Client: My target is a DUF4440 domain-containing protein from Actinomycetes: MSPEAQILAGLDDMYDAFLAGDRARFDIHLDAAVTTWESGLPGLLDRARLDAMRDARSPGRPGGISRLQVDPQQVDVWGEHAVARYLLTVHPEQGEQERARVTDVLRRDGAGWRIVHHHAETRPGAWGEA

My starting minibinder is: MRLTRDDVRVFPAPGFAGALLRLEIDGVRLFVDPDVDDFDDTQEVEGELSDEAYELLREAYEDYVEAQRRR

Modelled complex:
């Protein structure tokens, strides 16, 4: 399996783990020092803040989302480092469908790939609106 | 211009820290964690909100939370 295919399969597993509420399985895909930068957060979250926020939540499945769909745009691999650029479509149980632009920076860790940085951006309204 | 409850758009928003809810009115976005007890405690706002718009977002949030509980 190519590195690109391994990375995309890992992203699919990660988002499936999110929907299942399986934090241990989700975290397989994260570097120990991962950062995230997302719409709706005050700024860059480091691993300690990410962990603290998740620790404060009720255990179990996140509600309201029926499916997360990854649409790859481009995956670049340079030896042990990679950048995955994709669209993430959020299929809600109620409310409106959302699409985010995502850039993940990854590093190889043994036989797998771990996200070192996640950047996800949405815009006012939905993509394709006038 | 007068805003109404029908002007509110609701988008579930996944994130690494957990699922948030994005509420939007008149191009202004508010992010709230539906896993909390109080709408006022964890919101992040992108833009400026009038008191009227804020209360319409609260109504939409309460409607969303109530609908989720019926599942």
């Amino acid at each position: 399996m190519s590195p690109e295919a391994q990375i995309l399969a890992g992203l699919d597993d990660m988002y499936d783990a999110f929907l299942a509420g399986d934090r241990a399985r989700f975290d397989i895909h994260l570097d120990a020092a991962v950062t995230t930068w997302e719409s709706g957060l005050p700024g860059l979250l480091d691993r300690a803040r990410l962990d603290a926020m998740r620790d404060a939540r009720s255990p179990g499945r996140p509600g309201g989302i029926s499916r997360l769909q990854v649409d790859p745009q481009q995956v670049d691999v340079w030896g042990e480092h990679a950048v995955a650029r994709y669209l993430l479509t959020v299929h809600p149980e109620q409310g409106e469908q959302e699409r985010a632009r995502v850039t993940d920076v990854l590093r190889r860790d043994g036989a797998g790939w771990r996200i070192v940085h996640h950047h996800a951006e949405t815009r006012p309204g939905a993509w394709g609106e006038a | 211009m007068r805003l109404t409850r029908d002007d509110v758009r609701v988008f579930p928003a996944p994130g690494f820290a957990g699922a948030l809810l994005r509420l939007e009115i008149d191009g202004v976005r508010l992010f709230v964690d539906p896993d909390v007890d109080d709408f006022d405690d964890t919101q992040e706002v992108e833009g400026e909100l009038s008191d009227e718009a804020y209360e319409l977002l609260r109504e939409a949030y309460e409607d969303y939370v109530e609908a989720q509980r019926r599942r």

Where does it sit?

Consultant: Binder F16, on a loop, reaches into a largely hydrophobic pocket of target M14, F26, L30, T36 and H118. Binder P14 rests against target F18, I65, L68 and V90. Around them, binder R22 and D33 form salt bridges with target E98 and R57, respectively. All structures and binding effects here are computed from modelled interfaces, not measured. Each variant is built on the best design so far, the template, and compared with it.

Client: After A17H and R29K, how well does this binder bind?

Consultant: About as well as before, by prediction, so the template stays. Histidine keeps alanine's contact with target M53 and adds E38, L41 and L45. Lysine loses arginine's hydrogen bonds to target T122. The gain and loss may cancel, or both may matter little.

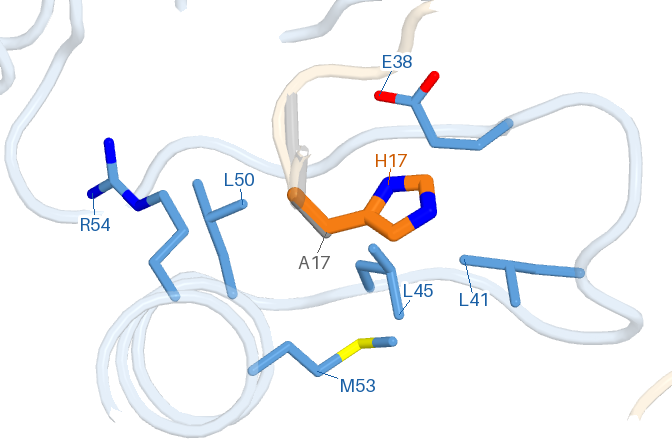
Binder A17H near target E38, L41, L45 and M53, with the old side chain gray, the new one orange and target residues blue. Here and below, any dashes link polar atoms that lie close in one sampled model; the text follows the consensus of the predictions, so the two can differ.

Client: Would you keep the F11W, E24D, E46K variant or drop it?

Consultant: Drop it; predicted binding suffers. In the template, binder F11 lies against target E96 and E98, binder E24 meets target P124 and G125, and binder E46 is peripheral. The variant cannot be placed reliably, so its contacts offer no explanation.

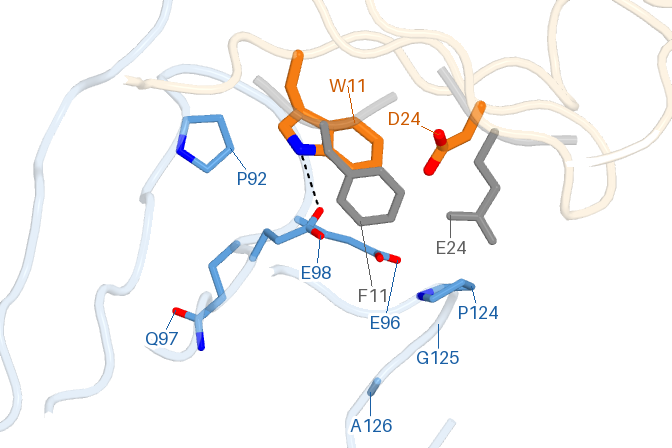
Binder F11W and E24D with target E96, E98, P124 and G125.

Client: Do F11H, F16M and A19D leave affinity intact?

Consultant: No, predicted affinity drops, and the binding mode becomes uncertain. Two interface phenylalanines go, and a charge appears at binder position 19, whose backbone bonds to target R57 in the template. Lost hydrophobic contact or a poorly accommodated charge could be responsible.

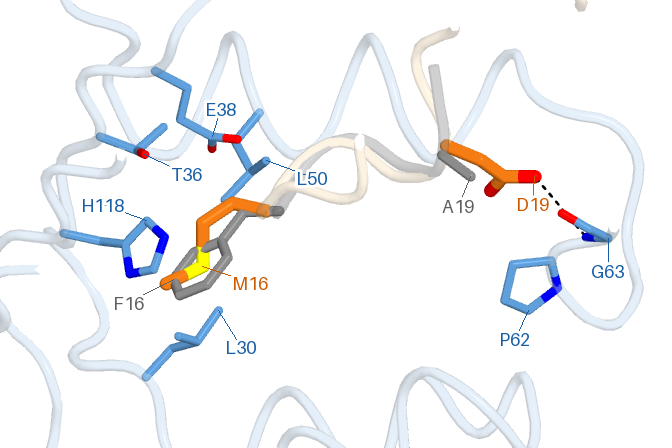
Binder F16M and A19D with target L30, T36, P62 and H118.

Client: Is the V10Y, G15N, R29V variant predicted to be the better binder?

Consultant: No, predicted comparable, so it isn't adopted. Tyrosine preserves the backbone hydrogen bond to target E96 and adds contact with G95. Asparagine reaches target E38 and L41, where glycine offers little. Binder position 29 again lets go of target T122, suggesting its arginine is dispensable.

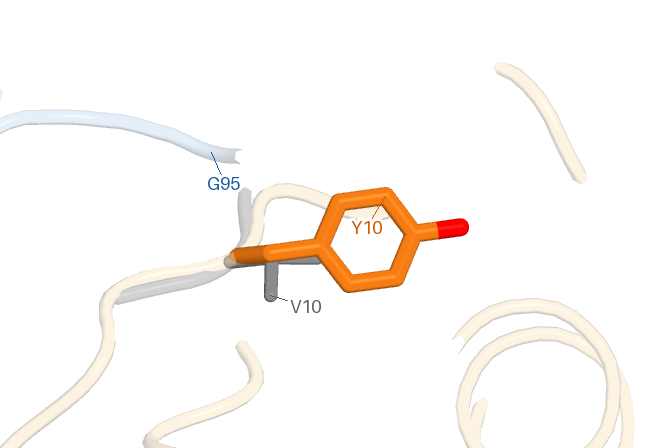
Binder V10Y beside target G95.

Client: Is F16I with L20G and E24V something I'd regret ordering?

Consultant: Probably; predicted binding gets far worse, with no dependable placement. Isoleucine may fit the pocket poorly compared with the flat ring of binder F16. But glycine could also loosen the binder's second strand, and valine cannot make glutamate's side-chain hydrogen bond to target G125.

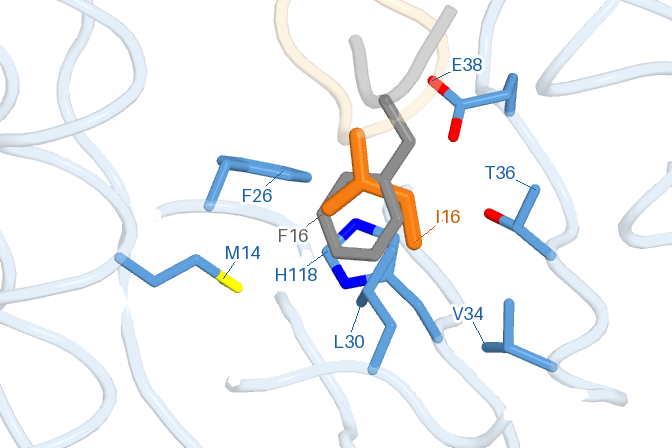
Binder F16I among target M14, F26, L30, T36 and H118.

Client: How well does it bind after V10H, F16T and E46S?

Consultant: Far less well, according to the prediction, which settles on no clear arrangement. Binder V10 normally interacts through its backbone and E46 only grazes the target, so I suspect the small, polar threonine replacing the pocket ring. That mutation isn't isolated, though.

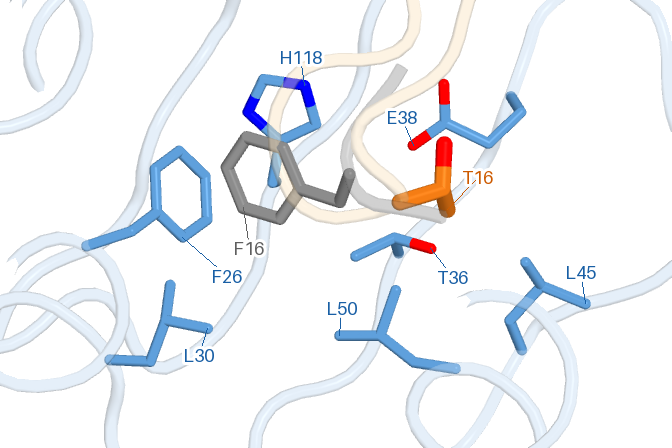
Binder F16T among target F26, L30, T36 and H118.

Client: Keep or drop E24S with F31R?

Consultant: Drop it; binding is expected to weaken, and the new contacts are uncertain. Binder F31 covers target S39 and G40, a surface that may suit a ring better than a flexible, charged arginine. Serine may also be too short to reach target G125.

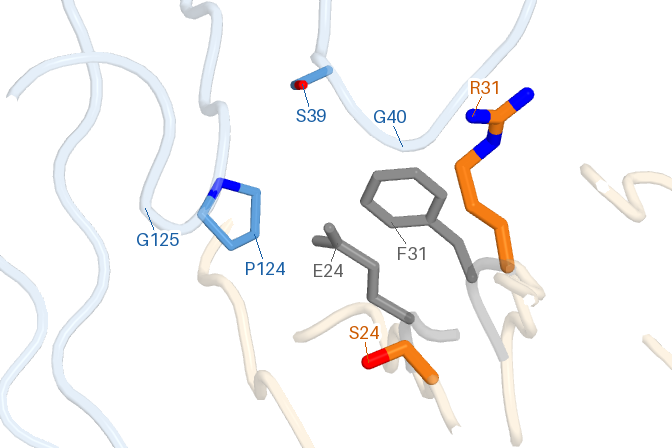
Binder F31R and E24S with target S39, G40, P124 and G125.

Client: Does affinity survive A13L, F16M and Y64F?

Consultant: Yes, predicted affinity is intact, though the template stays. Methionine occupies much of phenylalanine's pocket, losing target M14 but touching E38 and L50, so a flexible hydrophobic chain seems acceptable there. Leucine adds contact with target E98 and T122, while binder position 64 loses its hydrogen bond to target Q94.

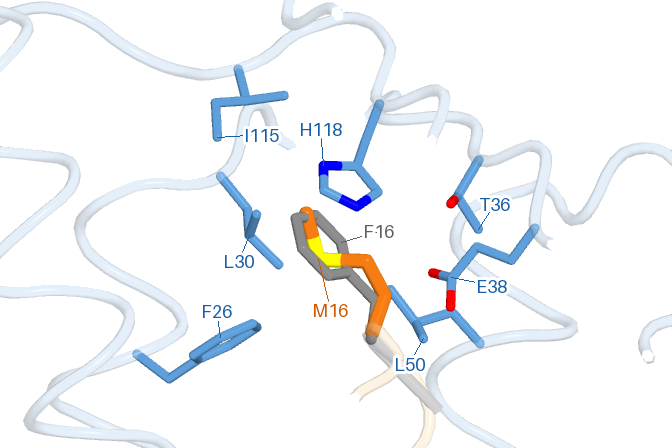
Binder F16M among target F26, L30, E38, L50 and H118.

Client: Does E24Y with Y64T and R71K make a better binder?

Consultant: No, it is predicted worse. Lysine turns a contact with target E93 into a salt bridge, but binder positions 24 and 64 disengage from target P124, G125 and Q94. Binder V10 also loses its backbone bond to target E96. Together, the losses may outweigh the new charge pair.

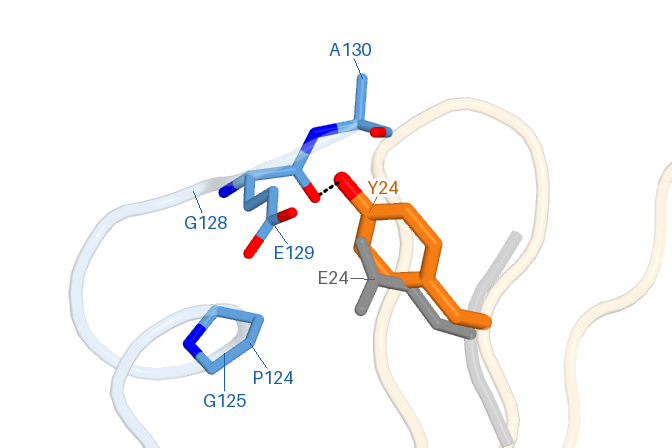
Binder E24Y near target P124, G125 and E129.

Client: Would I regret ordering F16M, A17G and F31L?

Consultant: Not really; modelled binding is unchanged, and so is the template. Methionine again fills the pocket. Glycine gives up most of alanine's contact with target M53, while leucine covers target G40 and L41 instead of S39 and G40. A ring appears optional at binder position 31.

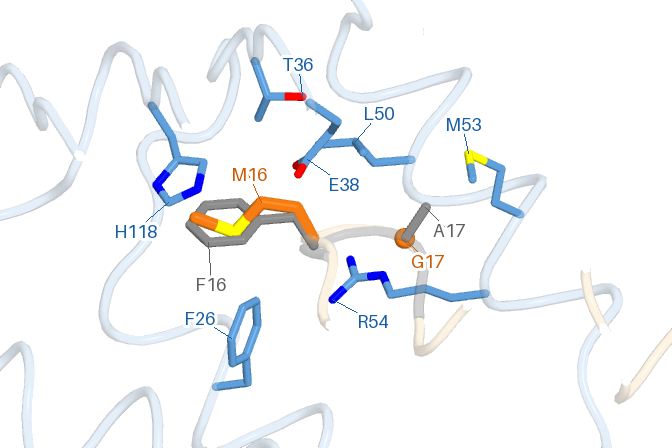
Binder F16M and A17G with target F26, T36, M53 and H118.

Client: After A19I, V36A and Y64W, how well does it bind?

Consultant: Better than before, by prediction, so this becomes the template. Isoleucine keeps alanine's backbone bond to target R57 and adds contact with F18, P62 and I65, plausibly burying a hydrophobic patch beyond alanine's reach. Tryptophan shifts binder position 64 from target Q94 to G63 and G64. Binder position 36 stays off the interface, and binder V10 loses its bond to target E96. No single mutation can take the credit.

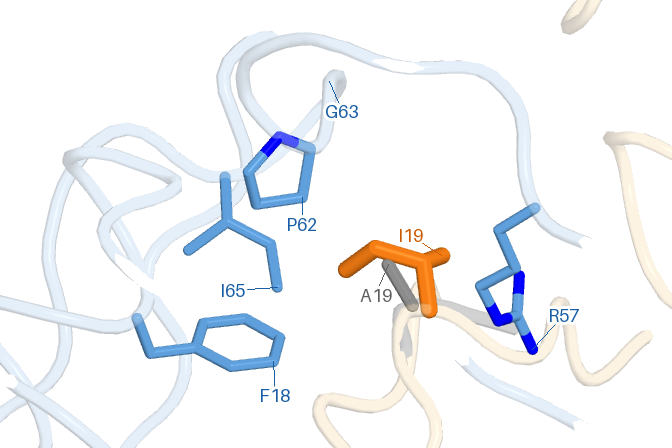
Binder A19I with target F18, R57, P62 and I65.

Client: Would you keep G15T with F31Y?

Consultant: Keep it; predicted binding improves, making it the new template. Threonine touches target L41, which glycine does not, although binder L20 loses that contact. Tyrosine covers target S39 and G40 just as phenylalanine does. These small contact changes don't clearly explain the gain.

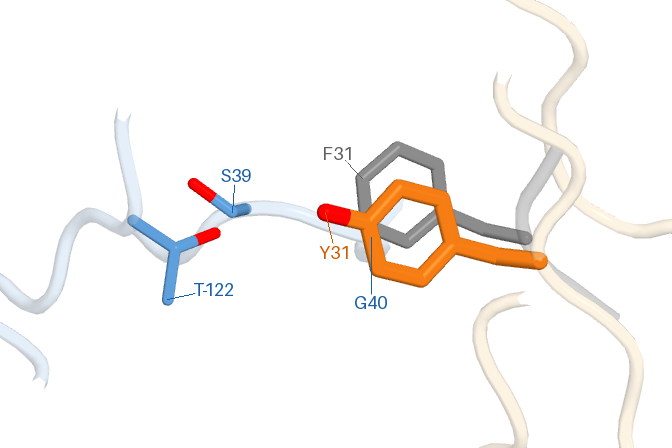
Binder F31Y with target S39, G40 and T122.

Client: Do A13L, T42I and E55D leave affinity where it is?

Consultant: No, predicted affinity actually increases, and all three join the template. Leucine reaches target T122, where alanine has no lasting contact, while the other two positions stay off the target. Nearby, binder F11 gains target V90 and P92, and binder P12 gains target G64, so the first strand may sit more snugly. Still, A13L also appears in an earlier neutral variant, so any benefit may depend on context.

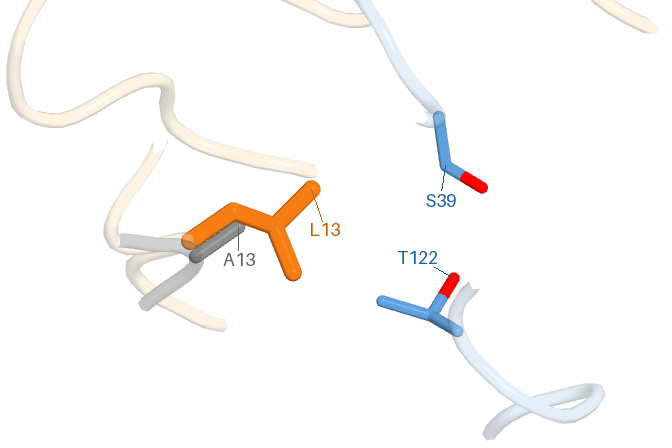
Binder A13L near target S39 and T122.

Client: Is the I19R, G27L, D35N variant predicted to bind better?

Consultant: No, predicted worse. Arginine keeps the backbone bond to target R57 but leaves the F18, P62 and I65 patch for G63. Asparagine loses aspartate's hydrogen bond to the target S58 backbone and its contact with R57. Either loss could matter; binder position 27 remains out of contact.

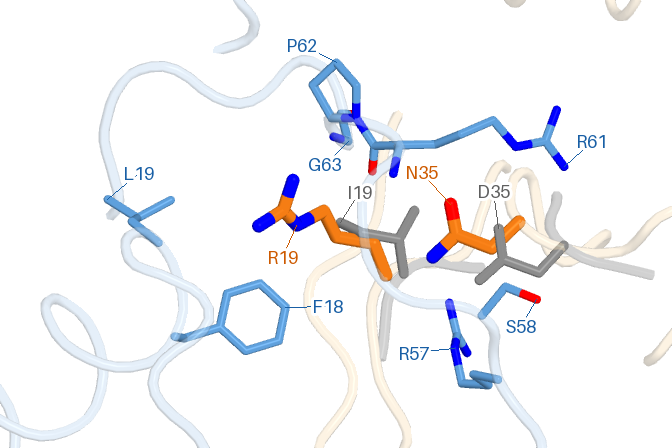
Binder I19R and D35N with target F18, R57, S58, P62 and G63.

Client: Would ordering Q43T, R58K and Y61W be cause for regret?

Consultant: Not really; computed binding holds level, so the template stands. Threonine settles against target P42, which glutamine only brushes, while binder L13 slips off target T122. Positions 58 and 61, on the binder's helix, engage the target neither before nor after.

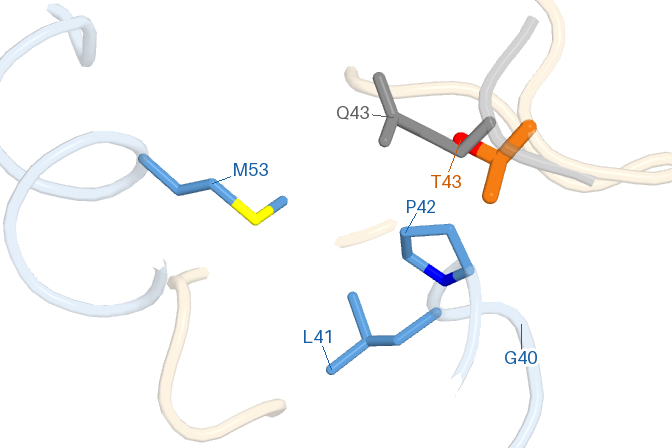
Binder Q43T near target G40, L41, P42 and M53.

Client: How does binding look after A17P, I19A and Q68E?

Consultant: Weaker, by prediction. Proline extends contact from target M53 to L41, L45 and L50, but loses a backbone bond to R57. Glutamate gains hydrogen bonds to target G64 and Q94. Alanine at binder position 19 gives up target F18, P62 and I65, which again hints that covering this patch matters more than adding contacts elsewhere.

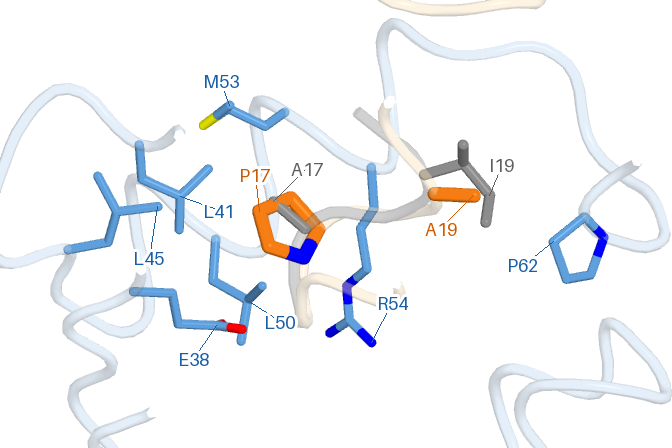
Binder A17P and I19A with target L41, L45, L50, M53 and P62.

Client: Should I keep or drop D38S with S50T?

Consultant: Either way; predicted binding doesn't shift, and the template stays. Both are binder loop positions without lasting target contact before or after, which probably explains the indifference.

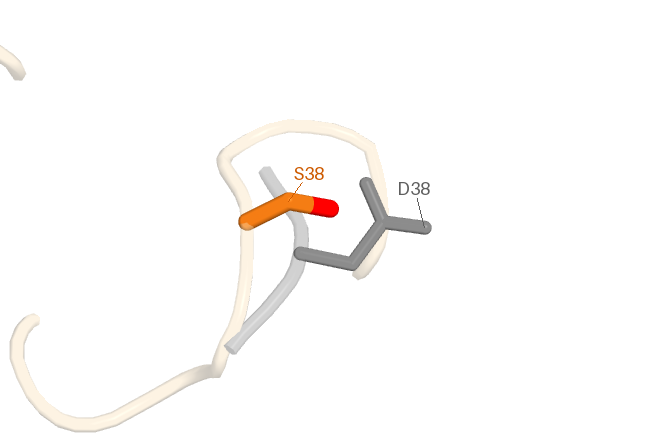
Binder D38S, with no target residue close enough to be drawn.

Client: Is affinity intact with L20M, Q43L and R71H?

Consultant: Yes, modelled affinity is about the same, so they aren't carried forward. Methionine retains target L41 but loses G40. Binder Q43 and R71 only skim the target to begin with, so there is presumably little to lose.

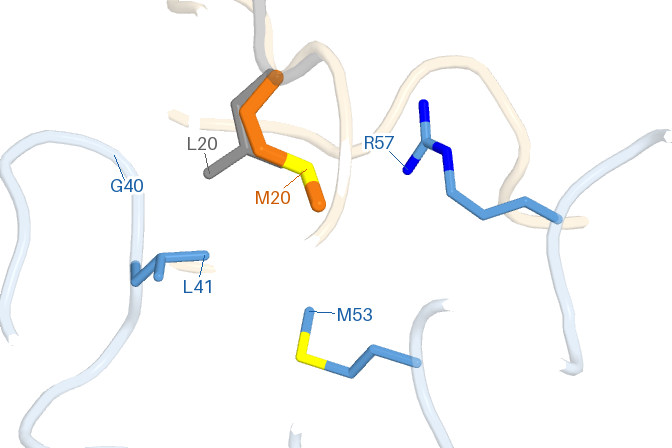
Binder L20M near target G40, L41, M53 and R57.

Client: Is P14L with G18I and D35T the better binder?

Consultant: No, predicted far worse. Leucine keeps target F18 and L68 and gains Y15, but loses proline's contacts with I65 and V90. Isoleucine presses against target M53, R54 and R57, where glycine makes little contact, and threonine loses the bond to target S58. Replacing both a rigid proline and a flexible glycine may distort the loop carrying binder F16, though the mutations can't be separated.

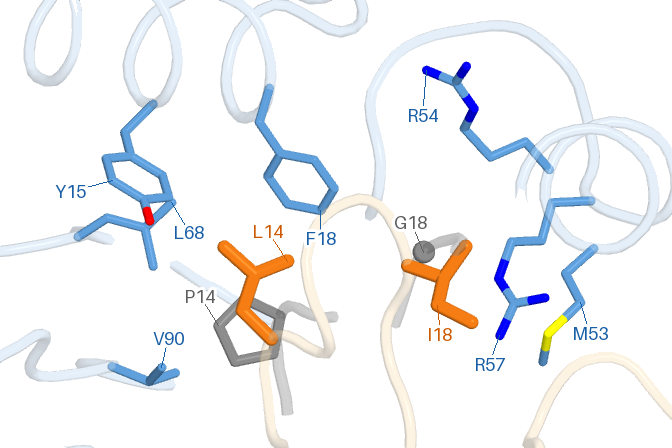
Binder P14L and G18I with target Y15, F18, M53, R57 and V90.

Client: Which design comes out best overall?

Consultant: The one carrying A13L, G15T, A19I, F31Y, V36A, T42I, E55D and Y64W. It is predicted to bind far better than the start, with a confidently modelled interface. Its sequence is: MRLTRDDVRVFPLPTFAGILLRLEIDGVRLYVDPDADDFDDIQEVEGELSDEAYDLLREAYEDWVEAQRRR

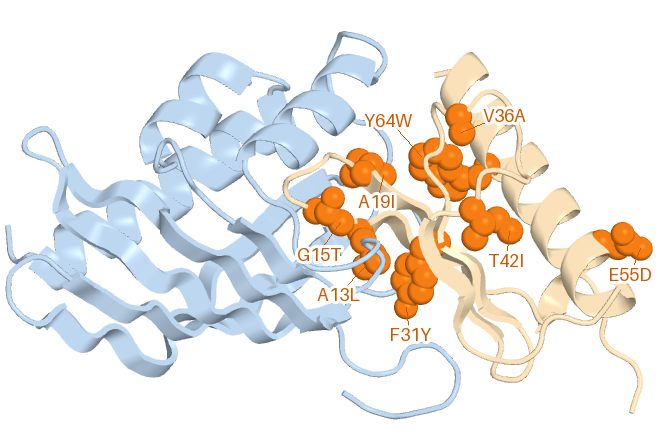
The final complex, with the target pale blue, the binder pale orange and side chains that differ from the start as orange spheres.

Client: So what does this target want from a binder?

Consultant: The predictions favor a hydrophobic strand-loop-strand segment, although grouped mutations make each preference an inference. Binder position 16 suits phenylalanine, with methionine apparently tolerated, in the pocket around target F26 and H118. Binder P14 and I19 cover the patch around target F18 and I65, supported by binder F11 against target V90 and P92.

Around that core, the favored binder has L13, T15, Y31 and W64 lying on the target's surface, plus complementary charges: binder R22 for target E98, and binder D33 and D35 beside target R57. Binder R29 and the backbone pairing with target E96 appear expendable.

On the binder, the predictions argue against isoleucine or threonine at 16, small or charged residues at 19, arginine at 31, and replacing F11, P14, G18 or D35. Treat binder E24 cautiously too: its contacts seem dispensable, yet every variant that mutates it is predicted to bind worse.